# Side-chain swaps in a minibinder against a winged helix-turn-helix regulator

The target was a winged helix-turn-helix transcriptional regulator from Eubacteriales.

Target sequence: MVIIYHLSESHVLRFSELKRKMPQITEANLTKELRTLEAYGLIHWEVYREVPPRVEYSLTSIGTKFIPVLEAFETWALEYEAAQIESQS

Starting binder: SNISNLSDEALEMIAAFIRMRLRRIARKLLRRGMGYFEAASLHYIGARFVRRLAEENRGDADAHRLYLRMAEVFEEVAEELERMGEAAAQ

Here is the predicted structure of the unmutated complex.
């Protein structure tokens, strides 16, 4: 689910931008993962009518509800740990 | 009454993602020297926060179900950490 992490950081990404952030994934597997996430309602994509068409991926409402909580928890827990080590020195 | 569109299958895929991320956070804490029971404590605090989010979102069936399941995953990881701490104390 690395795709969800990148979309939470960048808000909106094109396919090529996702591929660059995940260089080891094949394009076929990236396409498959994006379709799976869309089928589960975690992401959606939009086509912008230009020449050539631009396709952008973003998190859905459900997708945006849990990622910030995970990020906040991680930040808080690591800061808590740092404070505990300092107090024990 | 809200009707949820979030399928059980989708919810379990989301839960698996959350579990993976929480386990990664736990490993970071342990590698930095935090004890197992203290790391478990932090995850229980996270679960309590997320259960409050579920309560605040009772009017949105999808968000409510999501946050409840998320809280359960926090508790699952906390319980794993407790078991690791119990094993290490032997």
């Amino acid at each position: 689910m690395v795709i969800i992490y990148h979309l939470s950081e960048s808000h909106v990404l094109r396919f090529s931008e996702l591929k660059r952030k995940m260089p080891q994934i094949t394009e076929a597997n990236l396409t498959k993962e994006l379709r799976t996430l869309e089928a589960y309602g975690l992401i959606h994509w939009e086509v912008y009518r230009e020449v050539p068409p631009r396709v952008e991926y973003s998190l859905t409402s459900i997708g945006t509800k849990f990622i910030p909580v995970l990020e906040a928890f991680e930040t808080w827990a690591l800061e808590y740990e740092a404070a505990q080590i300092e107090s024990q020195s | 009454s809200n009707i949820s569109n979030l399928s059980d299958e989708a919810l379990e895929m989301i839960a698996a993602f959350i579990r993976m991320r929480l386990r990664r956070i736990a490993r970071k804490l342990l590698r930095r020297g935090m004890g197992y029971f203290e790391a478990a404590s932090l995850h229980y605090i996270g679960a309590r926060f997320v259960r409050r989010l579920a309560e605040e979102n009772r009017g949105d069936a999808d968000a409510h179900r999501l946050y409840l399941r998320m809280a359960e995953v926090f508790e699952e990881v906390a319980e794993e950490l407790e078991r690791m701490g119990e094993a290490a104390a032997q």

Nothing was measured; all structures and effects on binding were computed predictions.

## Round 1: I25M, E38L, L42E

For this variant, predicted binding deteriorated. Binder Leu42 had rested against target Trp76, Ala77 and Tyr80; glutamate lost Ala77, though it made a backbone hydrogen bond with Trp76. Binder Leu38 gave up the hydrogen bond to target Tyr80, and Met25 moved from target Phe73 and Glu74 to Trp76 and Ala77 as the pose shifted. Charge on this nonpolar patch may have hurt.

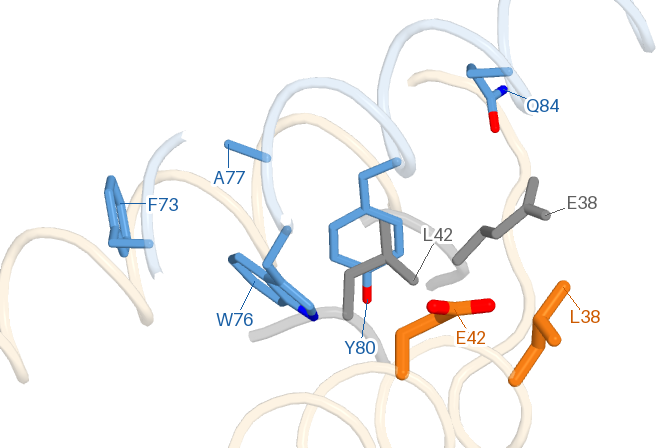
L42E and E38L near target Trp76, Ala77 and Tyr80, with old side chains gray, new ones orange and target residues blue. Only one of the repeated predictions is pictured each time, with dashes for its possible hydrogen bonds; the text goes by what most predictions agree on, which may be fewer bonds.

## Round 2: M13I, L29W, D62H

Once these swaps were made, the modelled interaction was undermined. Binder Trp29 reached target Phe73 but left Leu78 and Glu81, and neighbouring binder Lys28 lost its salt bridge to target Glu74, suggesting an awkward fit for the indole. Binder Ile13 traded target Met1 for Leu42, while His62 found no lasting partner.

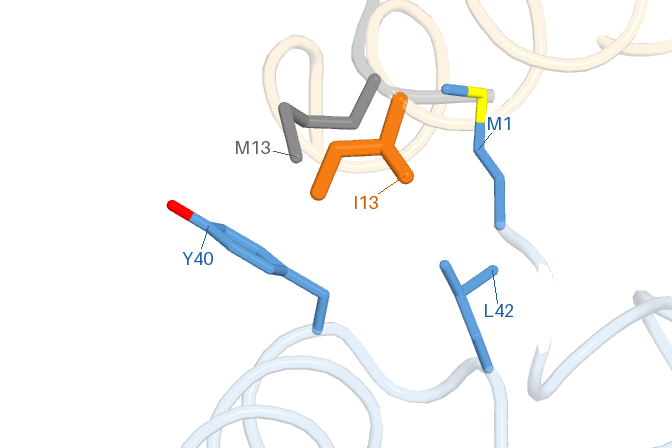
M13I beside target Met1, Tyr40 and Leu42.

## Round 3: M13T, M20W, V50A

The short version: better predicted binding. Binder Trp20 met target Tyr5, where methionine had made no stable contact, and binder Phe17 joined it there. The smaller Thr13 exchanged target Met1 and Tyr40 for Leu42, and Ala50 surrendered only a glancing touch on target Val69. The new aromatic packing plausibly helped, though no swap was tested alone. This design became the incumbent.

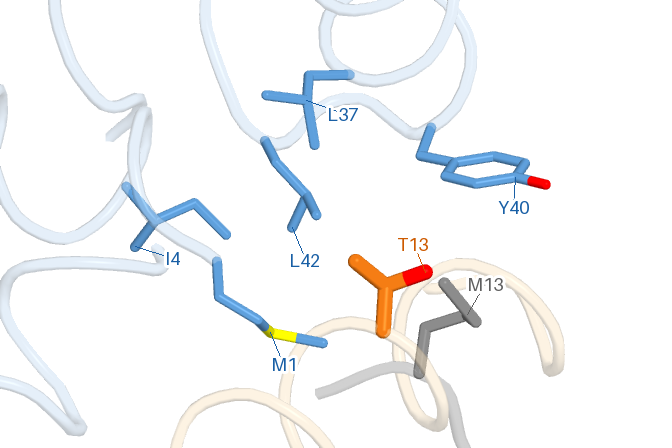
M13T among target Met1, Tyr40 and Leu42.

## Round 4: I3P, A10F, L53P

With these applied, computed binding was enhanced. Binder Ala10 had reached only target Tyr40; phenylalanine also covered target Gly41, Leu42, Ile62 and Gly63. Glycines leave room for a flat ring to approach the backbone, which probably suited it. Binder Pro3 stayed off the interface, Pro53 eased away from target Val69, and Phe49 gained target Ala72 and Phe73. All three swaps passed into the new incumbent.

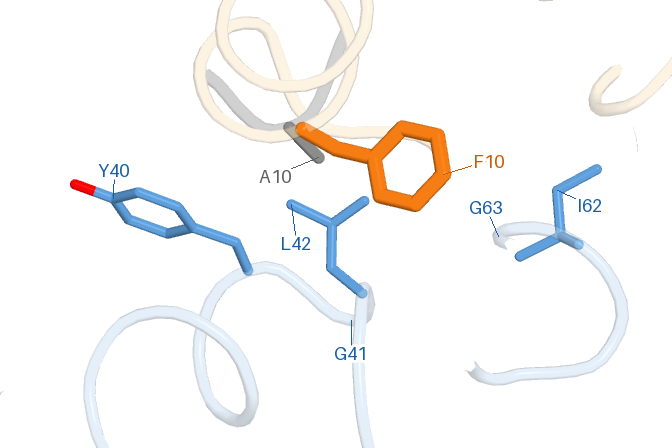
A10F against target Tyr40, Gly41, Leu42, Ile62 and Gly63.

## Round 5: F10Q, T13K, E72K

The predicted effect on the binder's hold: far looser than the incumbent's. Binder Gln10 hydrogen-bonded to the backbone of target Tyr40 but abandoned the rest of the ring's footprint. Binder Lys13 left target Leu42 for Tyr40, and Lys72 lay outside the interface. The polar bond apparently could not repay the lost nonpolar packing.

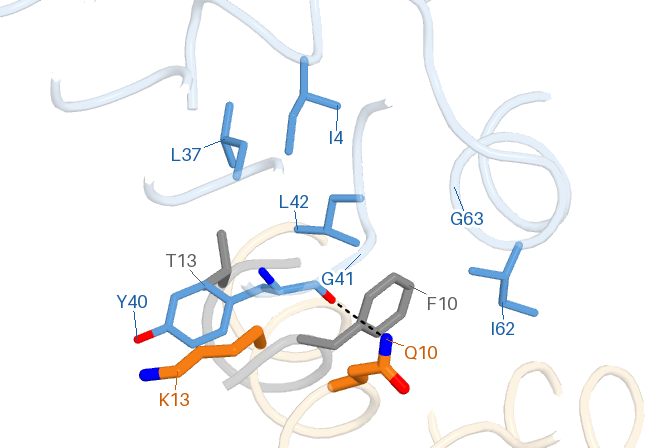
F10Q and T13K near target Tyr40, Leu42 and Ile62.

## Round 6: A16V, R21F, P53A

For this variant, modelled binding deteriorated sharply. Binder Phe21 still lay on target Leu70 but could not replace arginine's salt bridge to Glu74, a likely part of the cost. Binder Val16, although larger than alanine, only grazed target Met1, and Ala53 lost the faint contact with target Val69.

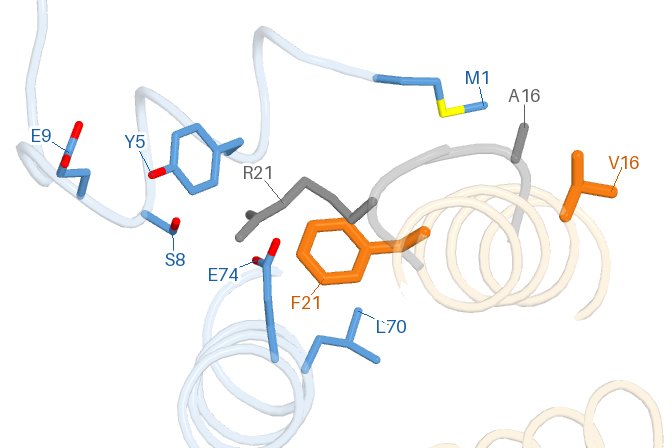
R21F and A16V with target Met1, Leu70 and Glu74.

## Round 7: I14S, K28H, H43D

Once these were made, the predicted interaction was severely undermined, and the binder could not be placed reliably. In the incumbent, Ile14 had covered target Leu42 and Phe66, Lys28 had paired with target Glu74, and His43 had leaned on target Phe73. Serine and aspartate presumably suited those nonpolar surfaces poorly, while histidine offered little positive charge.

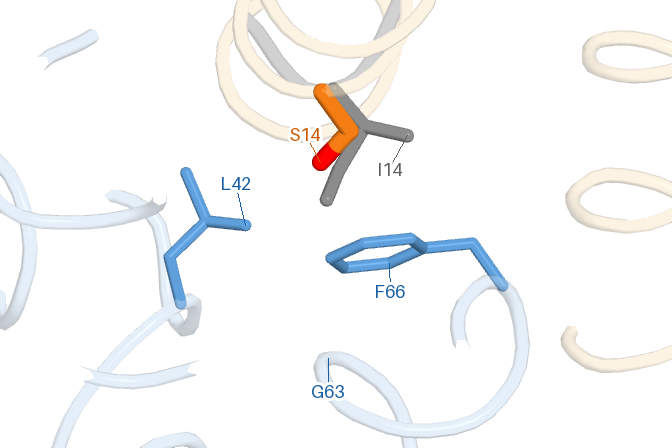
I14S laid onto the incumbent's pose, near target Leu42, Gly63 and Phe66.

## Round 8: E9S, L42M, I45P

In short: much worse predicted binding, with no trustworthy pose. Binder Glu9 had contacted target Tyr40, while binder Leu42 and Ile45 had shared target Trp76. Proline, lacking an amide hydrogen, may have distorted the second helix here, although that helix had accepted one at position 53.

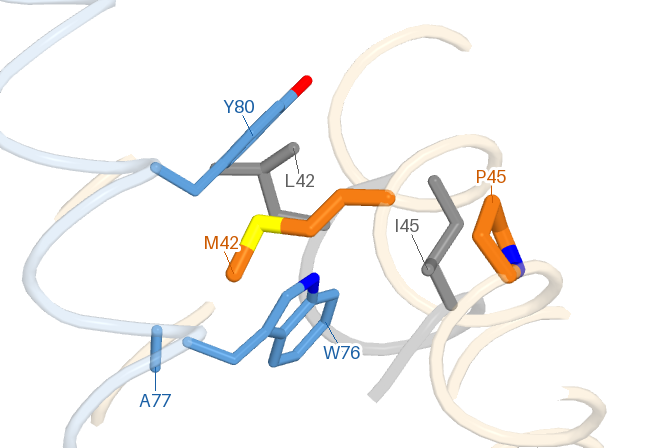
L42M and I45P beside target Trp76, Ala77 and Tyr80.

## Round 9: F10Y, I14V, R32H

With these applied, expected binding was greatly reduced. Binder Tyr10 merely brushed target Tyr40 and Gly41, as though the site could not accommodate its hydroxyl. Binder Val14 kept isoleucine's partners with less bulk, and His32 replaced a salt bridge to target Glu81 with a hydrogen bond.

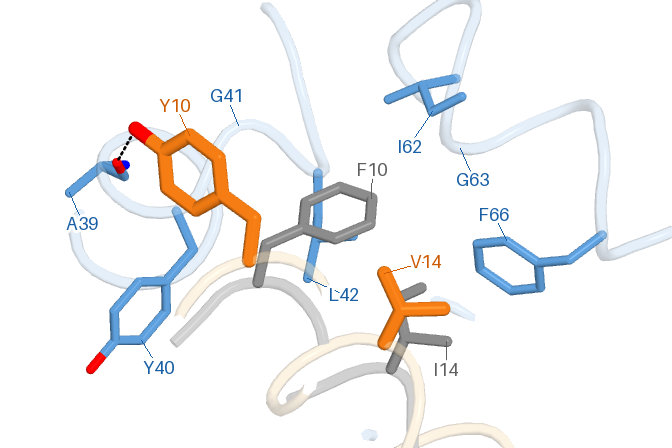
F10Y and I14V near target Tyr40, Gly41, Leu42 and Phe66.

## Round 10: F10A, H43Y, F49Y

The modelled effect on the binder's hold: looser. Back at alanine, binder position 10 again touched only target Tyr40. Binder Tyr49 kept target Ala72 but lost Phe73 and Trp76, whereas Tyr43 preserved histidine's contact with target Phe73. Thinner packing at positions 10 and 49 seemed the likeliest cause.

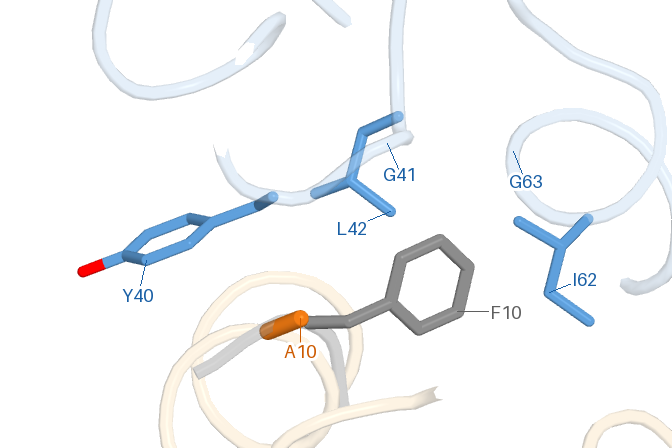
F10A facing target Tyr40, Leu42 and Ile62.

## Round 11: R21L, R32Q, F49L

For this variant, predicted binding deteriorated badly, leaving the pose uncertain. The swaps removed the binder arginines that had paired with target Glu74 and Glu81, plus the ring against target Ala72, Phe73 and Trp76. Lost charge pairing and lost aromatic surface could both have mattered.

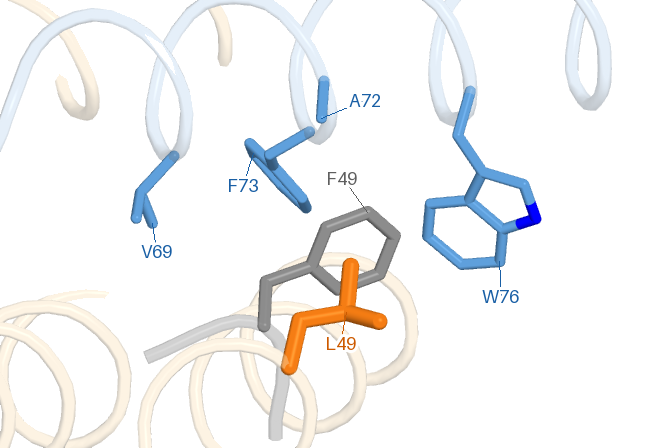
F49L superimposed on the incumbent's pose, with target Ala72, Phe73 and Trp76.

## Round 12: F10Q, I14L, M34L

Once these were in, the computed interaction was greatly weakened. Binder Gln10 again retreated to target Tyr40 and bonded to its backbone. Binder Leu14 retained target Leu42 and Phe66, while Leu34 lost target Tyr80. Glutamine had now fared badly in different company, strengthening the case for phenylalanine.

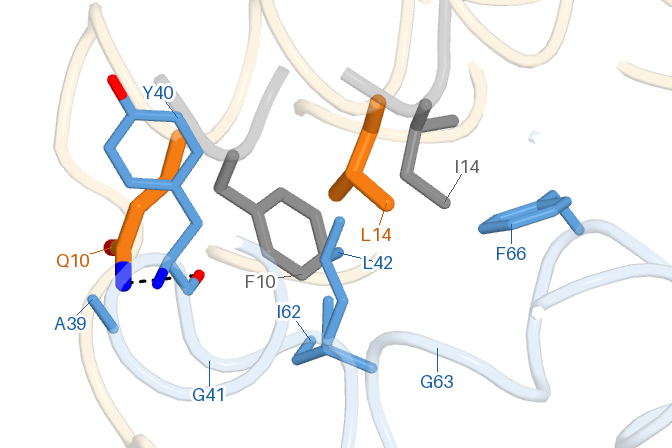
F10Q and I14L near target Tyr40, Leu42 and Phe66.

## Round 13: L42Y, L66D, M70K

The short version: far worse predicted binding, without a dependable pose. Binder Met70 had lain on target Phe66 and Val69, and binder Leu66 had skimmed target Ile62, Lys65 and Phe66. Charges were probably costly on this largely hydrophobic surface, and Tyr42 may have crowded target Trp76 and Tyr80.

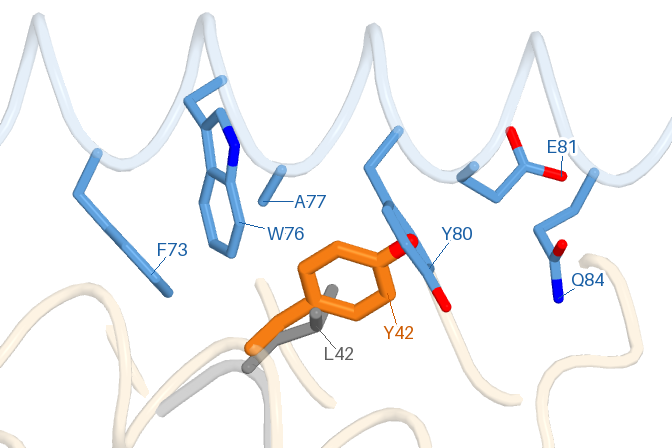
L42Y laid onto the incumbent's pose, beside target Trp76, Ala77 and Tyr80.

## Round 14: E38R, L66Y, Y67K

With these applied, modelled binding fell steeply, and no convincing complex emerged. Binder Glu38 had hydrogen-bonded to target Tyr80; binder Tyr67 had bonded to the backbone of target Lys65 while contacting Val69. Disturbing those bonds could explain the drop, as could the extra bulk of binder Tyr66.

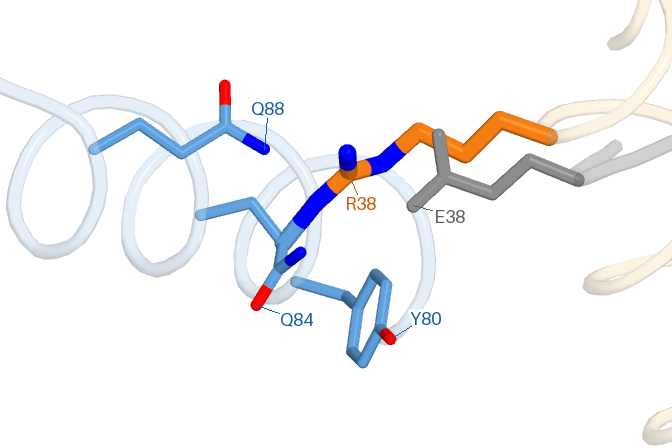
E38R near target Tyr80, Gln84 and Gln88.

## Round 15: E9F, W20V, H43Y

The predicted effect on the binder's grip: looser. Binder Phe9 added target Thr36 to Tyr40, and Tyr43 stayed on target Phe73, but Val20 lost tryptophan's contacts with target Met1 and Tyr5. That fitted the idea that position 20 needed a large ring to reach across.

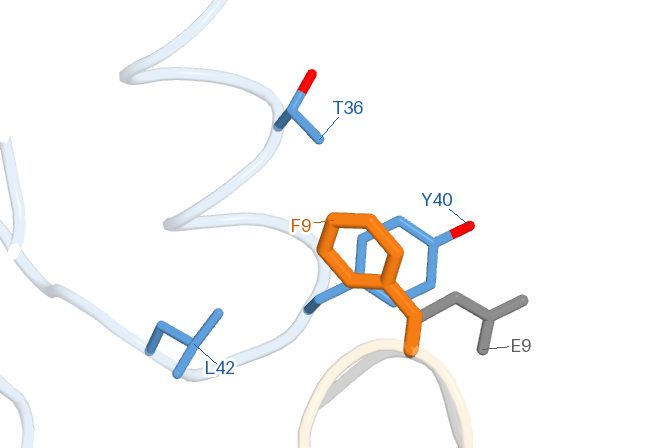
E9F beside target Thr36, Tyr40 and Leu42.

## Round 16: F10D, L42M, G46F

For this variant, computed binding deteriorated drastically, and its placement was unreliable. Binder Asp10 put a charge where the ring had packed. Binder Gly46 had just touched target Phe73, so phenylalanine there may have clashed. The contribution of Met42 could not be separated.

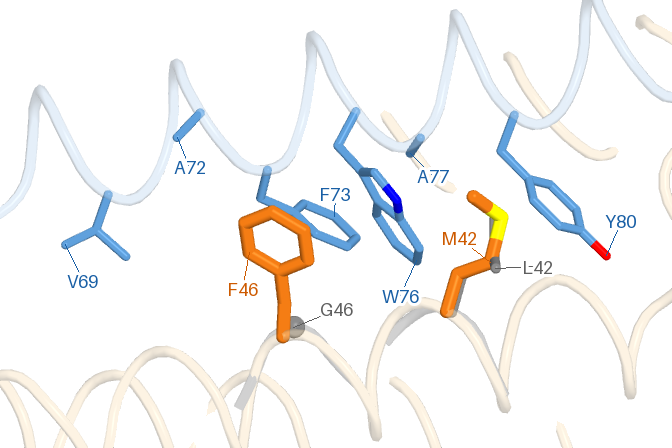
L42M and G46F overlaid on the incumbent's pose, with target Phe73, Trp76 and Tyr80.

## Round 17: F17Y, F49K, F74S

Once these were made, the predicted interaction was deeply undermined, with no credible pose. Binder Phe17 had nestled among target Met1, Ile4, Tyr5 and Phe66, while binder Phe49 and Phe74 had both met target Phe73. Making all three more polar probably eroded the hydrophobic interface, and perhaps the binder's own core.

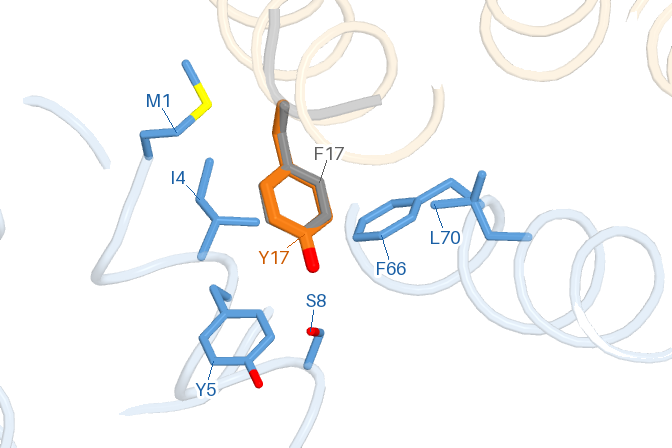
F17Y laid onto the incumbent's pose, among target Met1, Ile4, Tyr5 and Phe66.

## The final design: I3P, A10F, M13T, M20W, V50A, L53P

The incumbent from round 4 finished best, with a confidently modelled interface and far better predicted binding than the start.

Final binder: SNPSNLSDEFLETIAAFIRWRLRRIARKLLRRGMGYFEAASLHYIGARFARRPAEENRGDADAHRLYLRMAEVFEEVAEELERMGEAAAQ

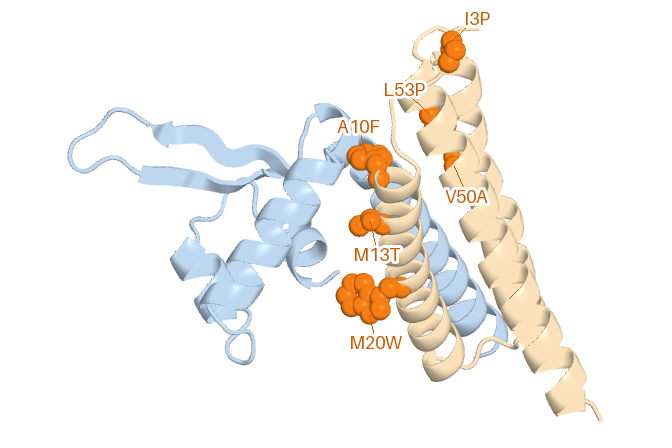
The final complex, with the target pale blue, the binder pale orange and side chains differing from the start as orange spheres.

The predictions favored broad hydrophobic coverage of this target, though grouped swaps left each position's role an inference. On the binder's first helix, that meant phenylalanine at 10 between target Tyr40 and Ile62, isoleucine at 14 against target Leu42 and Phe66, and aromatics at 17 and 20 by target Met1 and Tyr5. On the other helices, binder Leu42, Ile45, Phe49, Met70 and Phe74 supplied nonpolar cover from target Phe66 to Tyr80.

They also favored keeping positive side chains at binder positions 21, 28 and 32, opposite target Glu74 and Glu81, and the hydrogen bonds from binder Glu38 and Tyr67. They argued against shrinking the contact rings, adding hydroxyls to the phenylalanines, putting charges on the nonpolar face, and introducing proline at binder position 45 or bulk at 46.